# A helical minibinder against a GAF domain-containing protein

The target was a GAF domain-containing protein from a Deltaproteobacteria bacterium: MSKYNLVHSFLKNKYSNLVAKNTSDTKARSDMFLEDTIEILRAFFDIEAASLFVVDNKAEEIYALTSSGAGTEDLNKITIKFGIGIVGHTAKEKTPIISNNPENDVRFNRGFDRKTGFKTKNILSYPIVIDNNLIAIVELINKREGGFSEEDIQTLGRFSEDFREMLLVSIEDNSFLRK

The starting design was a 72-residue minibinder: MISKDDKEEIKALKIELKGDKLFLKFINRIEEFVEEKNYGPNSEKVLKLLDKLYNRSQKRMIEIYEKIEKLE

Predicted complex (target, then binder):
């Protein structure tokens, strides 16, 4: 088992604990970094919503770890299966996906917007891969002018190593030696 | 004398410090990109956010260094 499969299990447990128990007083410092990072990305790309999803490769399931922006408040209650929606296709393909017309994109799950009440106009879904293991997916939604482009993929890609490093520290920070 | 519990706390604090260092590196890289590309009015809002988060992280690093010093 690679150390990155342990990353997936750790982040899934952290997500479950945050949902089930308490989201205010027990947050680890590494959770704050991830939340701040997503907020920075939302401001930087000037978009309506940004989310970090974590991936359980064994169960083939995807969970929202943190989100910022409109329509994201109930996202932590939703489990997404591999192959379902833009995020689920990203998990299977492990390559970035742009959908600038989701209503006409067969990969897009219209039911997801209906459940959340959010209207998705364009999407960039970007996989975070470590040693060929899918760890997480960054999703950017509703760029205010135009749609997402290849340049946006390249820009986000410039920071993907920073994301990988911060995710790995999140595991160390929440290891055996922490309460 | 450094106890076993104190050694483990120092180890945990050093991991937190590593996290702050990586986050500051990320902020610096975003800041450089924003300045290089000259994003106009949105750049000011982004740089203000980056400055706020940078200062908060630096304050945490100082507190961590102080805690380690007291335990060592």
């Amino acid at each position: 088992m690679s150390k990155y499969n342990l990353v997936h299990s750790f982040l899934k447990n952290k997500y479950s604990n945050l949902v089930a128990k308490n989201t205010s007083d027990t947050k680890a410092r590494s959770d704050m970094f991830l939340e701040d990072t997503i907020e920075i990305l939302r401001a930087f790309f000037d978009i309506e919503a940004a989310s970090l999803f974590v991936v359980d490769n064994k169960a083939e399931e995807i969970y929202a770890l943190t989100s910022s922006g409109a329509g994201t408040e109930d996202l932590n209650k939703i489990t997404i299966k591999f192959g379902i929606g833009i995020v689920g296709h990203t998990a299977k393909e492990k390559t970035p996906i742009i959908s600038n017309n989701p209503e006409n994109d067969v990969r897009f799950n219209r039911g997801f917007d209906r459940k959340t009440g959010f209207k998705t106009k364009n999407i960039l879904s970007y996989p975070i891969v470590i040693d060929n293991n899918l760890i997480a997916i960054v999703e950017l939604i509703n760029k205010r002018e135009g749609g997402f482009s290849e340049e946006d993929i390249q820009t986000l890609g410039r920071f993907s190593e920073d994301f990988r490093e911060m995710l790995l520290v999140s595991i160390e920070d929440n290891s055996f030696l922490r309460k | 004398m450094i106890s076993k519990d104190d050694k483990e706390e120092i180890k945990a604090l050093k991991i937190e410090l590593k996290g702050d260092k990586l986050f500051l590196k990320f902020i610096n890289r975003i800041e450089e990109f924003v300045e290089e590309k000259n994003y106009g009015p949105n750049s000011e809002k982004v740089l203000k956010l980056l400055d706020k988060l940078y200062n908060r992280s630096q304050k945490r690093m100082i507190e961590i260094y102080e805690k380690i010093e007291k335990l060592e």

The site was largely helical, running along target residues 29–46 and 158–173. Its nonpolar side chains, including Phe33, Ile40, Phe44, Phe159 and Met166, lay among charged ones such as Asp36, Arg158, Asp162 and Glu172. The binder met it with helix 1, helix 2 and the loop between them.

All structures and binding outcomes here were computed, and none was measured. Each round mutated the current lead, initially the starting design, and was compared with it. Residues belong to the binder unless marked as the target's.

## Round 1: isoleucine 15 to leucine, leucine 22 to phenylalanine, arginine 29 to lysine

Predicted binding was weaker. On helix 1, Leu15 reached target Val169, but Phe22 lost it. Lys29 kept the salt bridge to target Asp162 while giving up arginine's contacts with target Arg158 and Phe159. Salt bridges from Lys18 and Lys25 also disappeared, so the cost may have been spread widely.

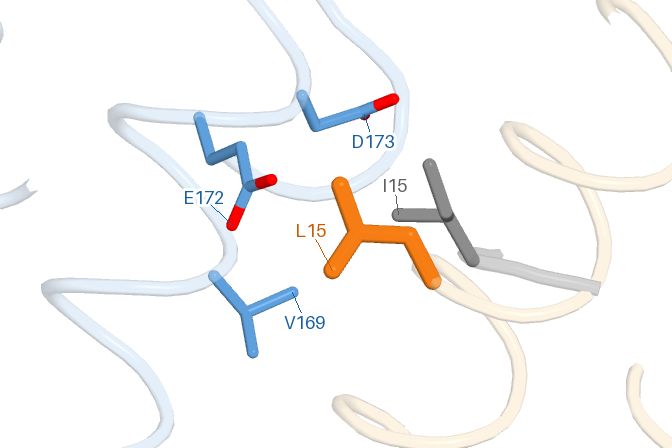
Isoleucine 15 to leucine near target Val169, Glu172 and Asp173, with the old side chain gray, the new one orange and target residues blue. Each close-up shows one of several predicted models, with close polar atoms joined by dashes; only those that persist from model to model count as bonds in the text.

## Round 2: phenylalanine 26 to leucine, isoleucine 30 to phenylalanine, lysine 37 to glutamine

The variant had weaker predicted binding. The smaller Leu26 no longer reached target Ile40, although Phe30, a turn along helix 1, picked up that residue and target Leu41. Gln37 only grazed the target. Relocating the aromatic ring apparently did not replace its original fit.

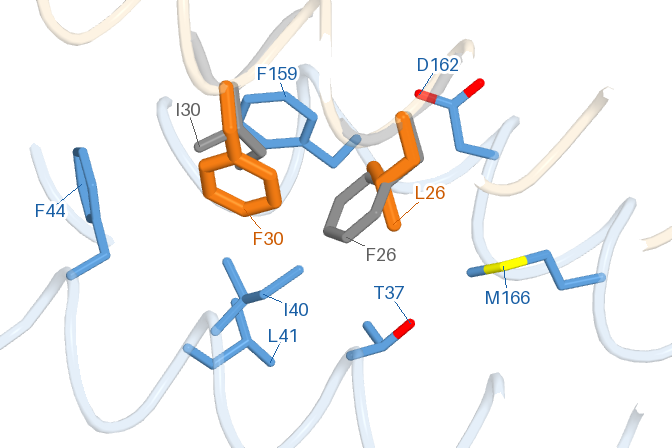
Phenylalanine 26 to leucine and isoleucine 30 to phenylalanine, with target Ile40, Leu41, Phe44 and Phe159.

## Round 3: arginine 29 to tyrosine, leucine 50 to glutamate

Predicted binding fell sharply. Tyr29 hydrogen-bonded to target Arg158 but, being neutral, could not keep the salt bridge to target Asp162. On helix 2, Glu50 put a charge where leucine had covered target Ile40, and scarcely reached it. Either loss could have mattered.

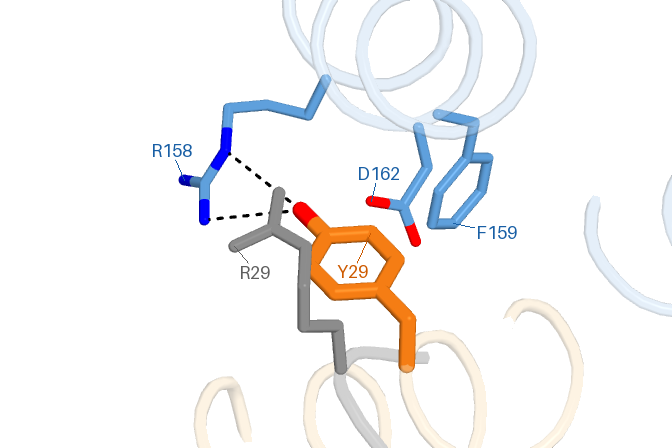
Arginine 29 to tyrosine, with target Arg158, Phe159 and Asp162.

## Round 4: isoleucine 30 to valine, asparagine 42 to histidine, leucine 53 to histidine

Predicted binding was stronger, and this variant became the current lead. Val30 retained target Phe44 and Phe159 and added target Ile40. On helix 2, His42 hydrogen-bonded to the target backbone at Phe44 as well as Ala43. His53 preserved leucine's packing and added a hydrogen bond to target Glu39. Histidine can both pack and hydrogen-bond, which plausibly suited these polar surroundings, though no mutation was tested alone.

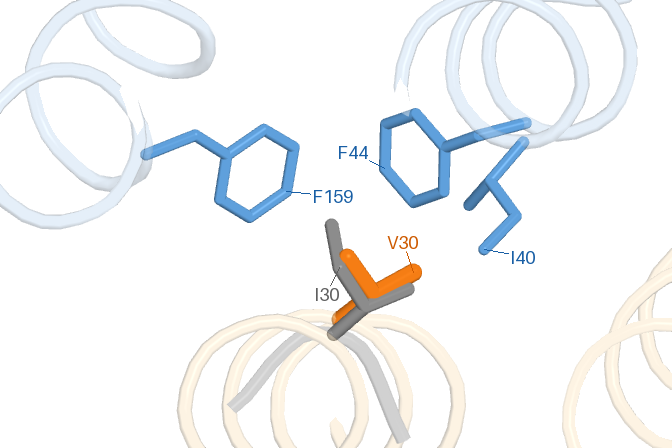
Isoleucine 30 to valine, with target Ile40, Phe44 and Phe159.

## Round 5: phenylalanine 23 to glutamine, arginine 29 to tryptophan, valine 46 to methionine

Much weaker binding was predicted, and the complex could not be modelled reliably. In the lead, Phe23 had lain against target Phe33, Asp36, Ile40 and Met166, while Val46 was marginal. Making position 23 polar and removing the charge at 29 were plausible causes.

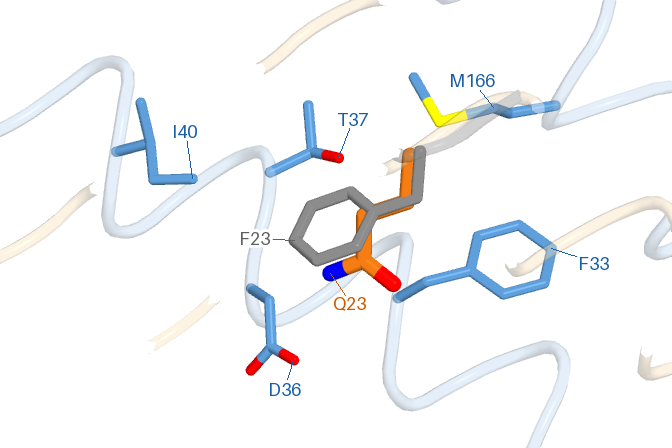
Phenylalanine 23 to glutamine, overlaid on the earlier design's pose, with target Phe33, Ile40 and Met166.

## Round 6: leucine 22 to tyrosine, phenylalanine 23 to serine, isoleucine 64 to tyrosine

These mutations greatly weakened predicted binding. Ser23 merely brushed the surface that phenylalanine had covered, and Tyr22 lost target Met166. Tyr64, far along helix 2, made no consistent contact. Uncovering the nonpolar patch beneath position 23 seemed the likeliest cost.

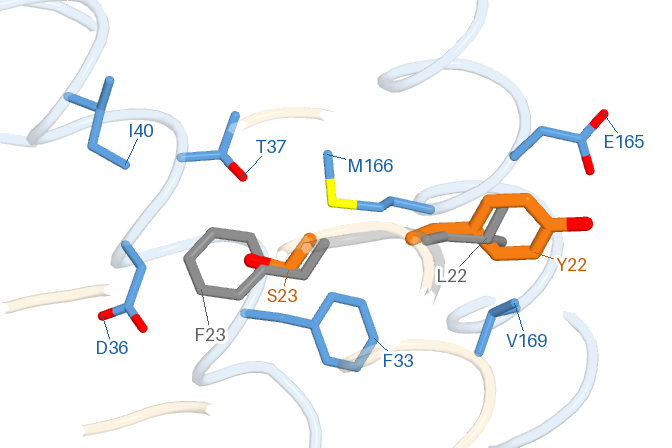
Phenylalanine 23 to serine and leucine 22 to tyrosine, with target Phe33, Ile40, Met166 and Val169.

## Round 7: phenylalanine 23 to valine, arginine 29 to lysine

The prediction was for far weaker binding. Lys29 maintained arginine's contacts, whereas Val23 held only target Phe33. Nonpolar character alone seemed insufficient at 23, where the ring had spanned both stretches of the site.

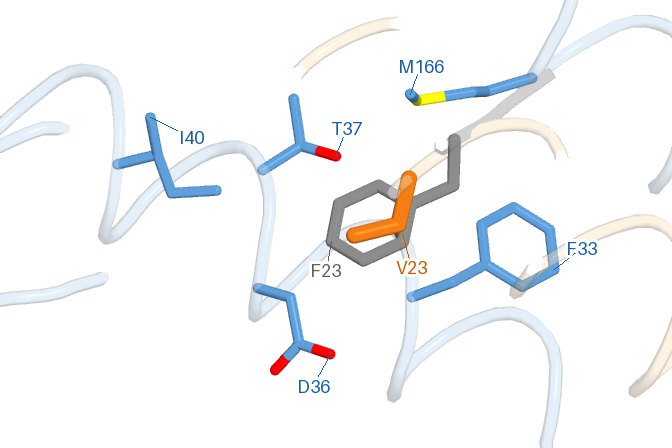
Phenylalanine 23 to valine, with target Phe33, Asp36, Ile40 and Met166.

## Round 8: valine 30 to tryptophan, phenylalanine 33 to glutamate

Predicted binding dropped steeply. Trp30 traded target Ile40 for Thr155, and nearby Phe26 lost target Thr37, suggesting that the bulky ring disturbed the fit. Glu33 formed a salt bridge with target Arg158, but also placed a charge against target Phe44.

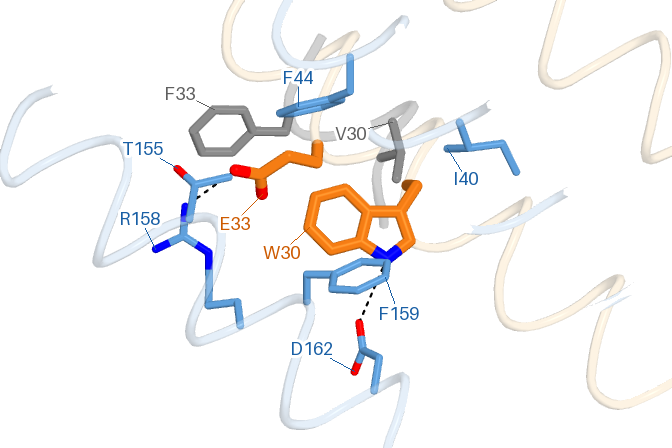
Valine 30 to tryptophan and phenylalanine 33 to glutamate, with target Ile40, Phe44, Arg158 and Phe159.

## Round 9: glutamate 16 to arginine, leucine 22 to alanine

Predicted binding was essentially unchanged, and the lead stayed. Arg16 gave up a salt bridge to target Arg29 but also removed a like-charge pairing with target Asp173, effects that may have cancelled. Ala22 shed target Met166 and Val169 without evident cost.

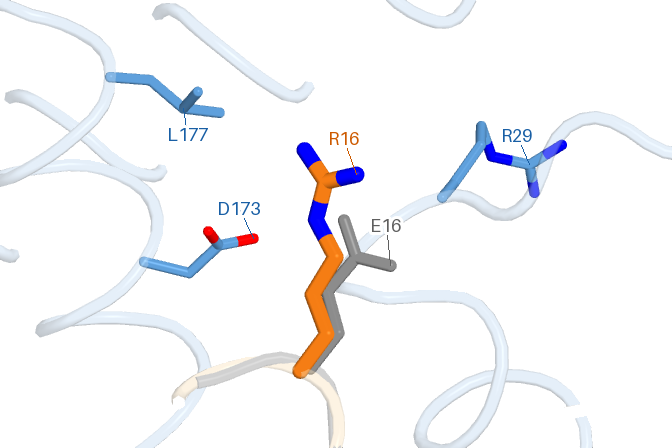
Glutamate 16 to arginine, with target Arg29 and Asp173.

## Round 10: alanine 12 to isoleucine, leucine 50 to phenylalanine

This pair weakened predicted binding. Both larger side chains kept their partners, Ile12 on helix 1 touching target Phe176 and Phe50 touching target Ile40. His42, however, lost its hydrogen bonds to the target backbone, perhaps because the added bulk shifted helix 2.

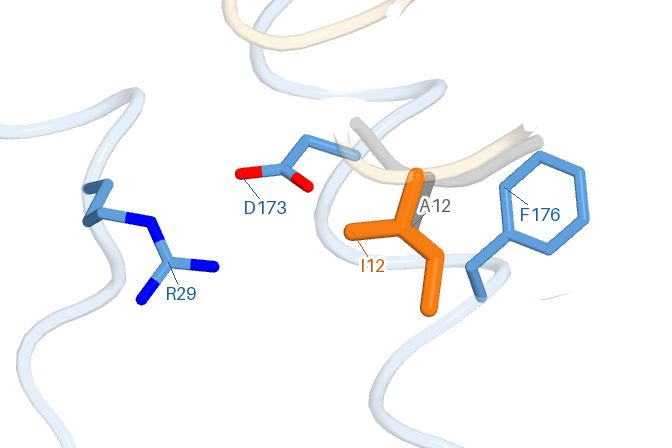
Alanine 12 to isoleucine, with target Arg29, Asp173 and Phe176.

## Round 11: phenylalanine 33 to alanine, valine 34 to threonine

Stronger binding was predicted, making this the current lead. Ala33 released target Thr155 and Arg158, kept target Phe44 and gained target Phe159. Thr34, shaped like valine but more polar, stayed on target Phe44, and Lys37 joined it. Removing the ring may have let this end of helix 1 settle against the target's aromatic residues, although the two mutations were not separated.

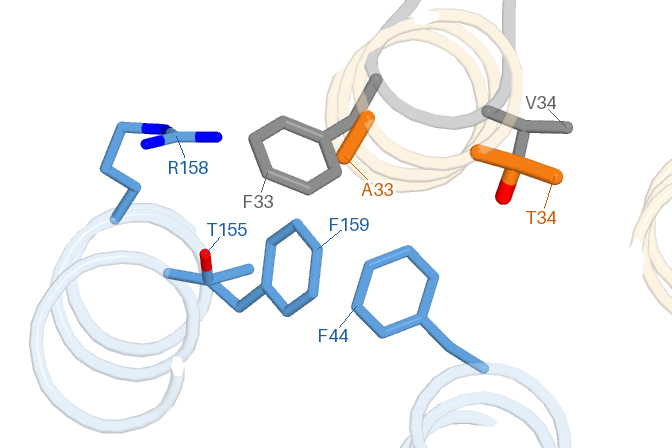
Phenylalanine 33 to alanine and valine 34 to threonine, with target Phe44, Thr155, Arg158 and Phe159.

## Round 12: phenylalanine 26 to lysine, histidine 42 to tyrosine, leucine 50 to valine

Predicted binding was far weaker, with no dependable placement of the binder. Phe26 had covered target Thr37, Ile40, Phe159, Asp162 and Met166, a mostly uncharged surface probably ill suited to lysine. The hydrogen bonds at 42 and packing at 50 were also at risk.

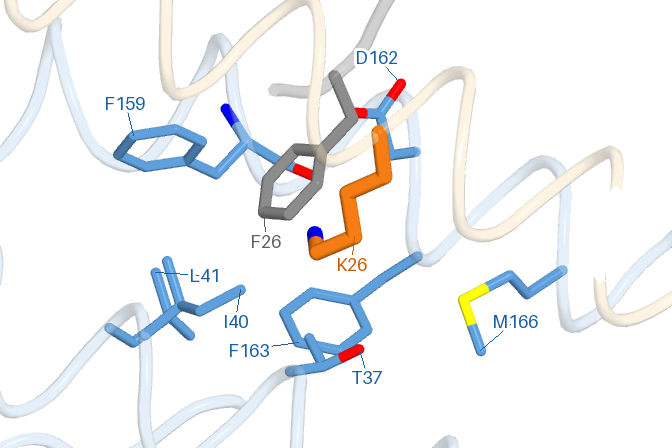
Phenylalanine 26 to lysine, with target Thr37, Ile40, Phe159, Asp162 and Met166.

## Round 13: lysine 18 to leucine, valine 30 to tyrosine

The result was much weaker predicted binding and an uncertain binding mode. Leucine could not reproduce the salt bridge from Lys18, on helix 1, to target Glu172. Tyr30 may have crowded its site, consistent with the earlier aromatic substitutions there.

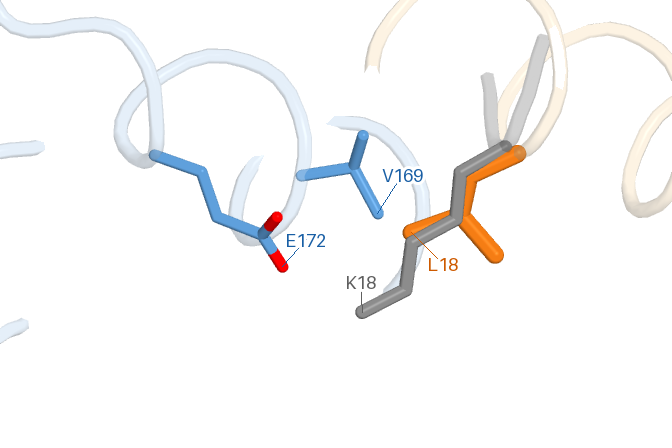
Lysine 18 to leucine, overlaid on the earlier design's pose, with target Val169 and Glu172.

## Round 14: lysine 18 to asparagine, threonine 34 to alanine, arginine 60 to asparagine

Predicted binding weakened greatly. Ala34 still touched target Phe44, and Asn60 on helix 2 removed a like-charge pairing with target Arg29. The short, neutral Asn18 lost both target Val169 and Glu172, making it the likeliest cause.

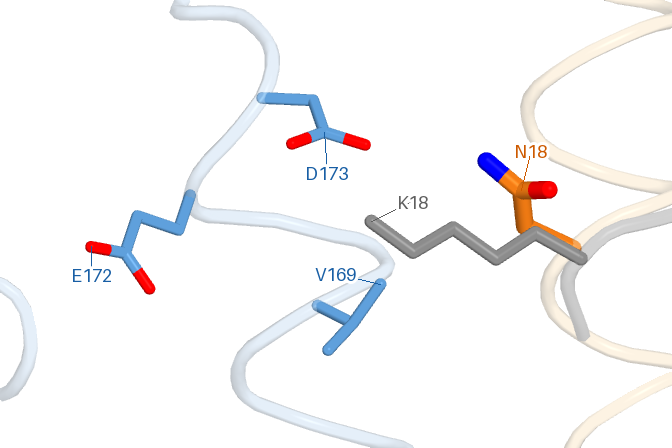
Lysine 18 to asparagine, with target Val169, Glu172 and Asp173.

## Round 15: aspartate 20 to asparagine, leucine 22 to alanine

Predicted binding stayed about the same, and neither mutation was kept. On helix 1, Asn20 exchanged a salt bridge with target Arg29 for packing against target Phe33. Ala22 lost target Val169, again suggesting that leucine's reach was dispensable.

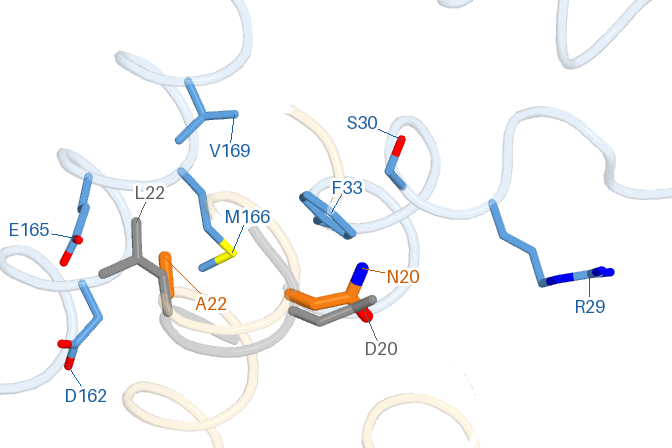
Leucine 22 to alanine and aspartate 20 to asparagine, with target Arg29, Phe33, Met166 and Val169.

## The final design

The best design combined Val30, His42 and His53 from round 4 with Ala33 and Thr34 from round 11. Its modelled interface was confident, and its predicted binding was far stronger than the starting design's.

Final sequence: MISKDDKEEIKALKIELKGDKLFLKFINRVEEATEEKNYGPHSEKVLKLLDKHYNRSQKRMIEIYEKIEKLE

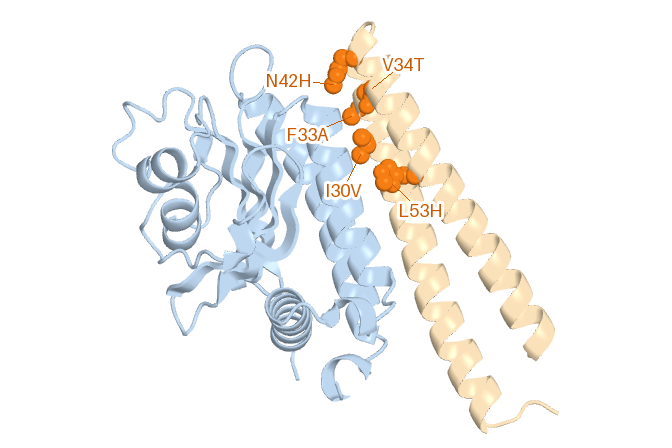
The final complex, with the target pale blue, the binder pale orange and side chains that differ from the start as orange spheres.

## What this target wants from a binder

Because mutations came in groups, preferences at individual positions remained inferences. The predictions favored phenylalanines at 23 and 26 over the nonpolar surface around target Ile40 and Met166, supported by Leu50. Against target Phe44 and Phe159, they favored the compact Val30 and Ala33, with Thr34 alongside.

Around this core, they favored Lys18 facing target Glu172, Arg29 facing target Asp162, and histidines at 42 and 53 hydrogen-bonding to the target's backbone and Glu39. Positions 16 and 20 appeared tolerant, and 22 accepted alanine.

The predictions argued against smaller or polar residues at 23 and 26, aromatic rings at 22 and 30, replacing Leu50, and removing the positive charge at 18 or 29.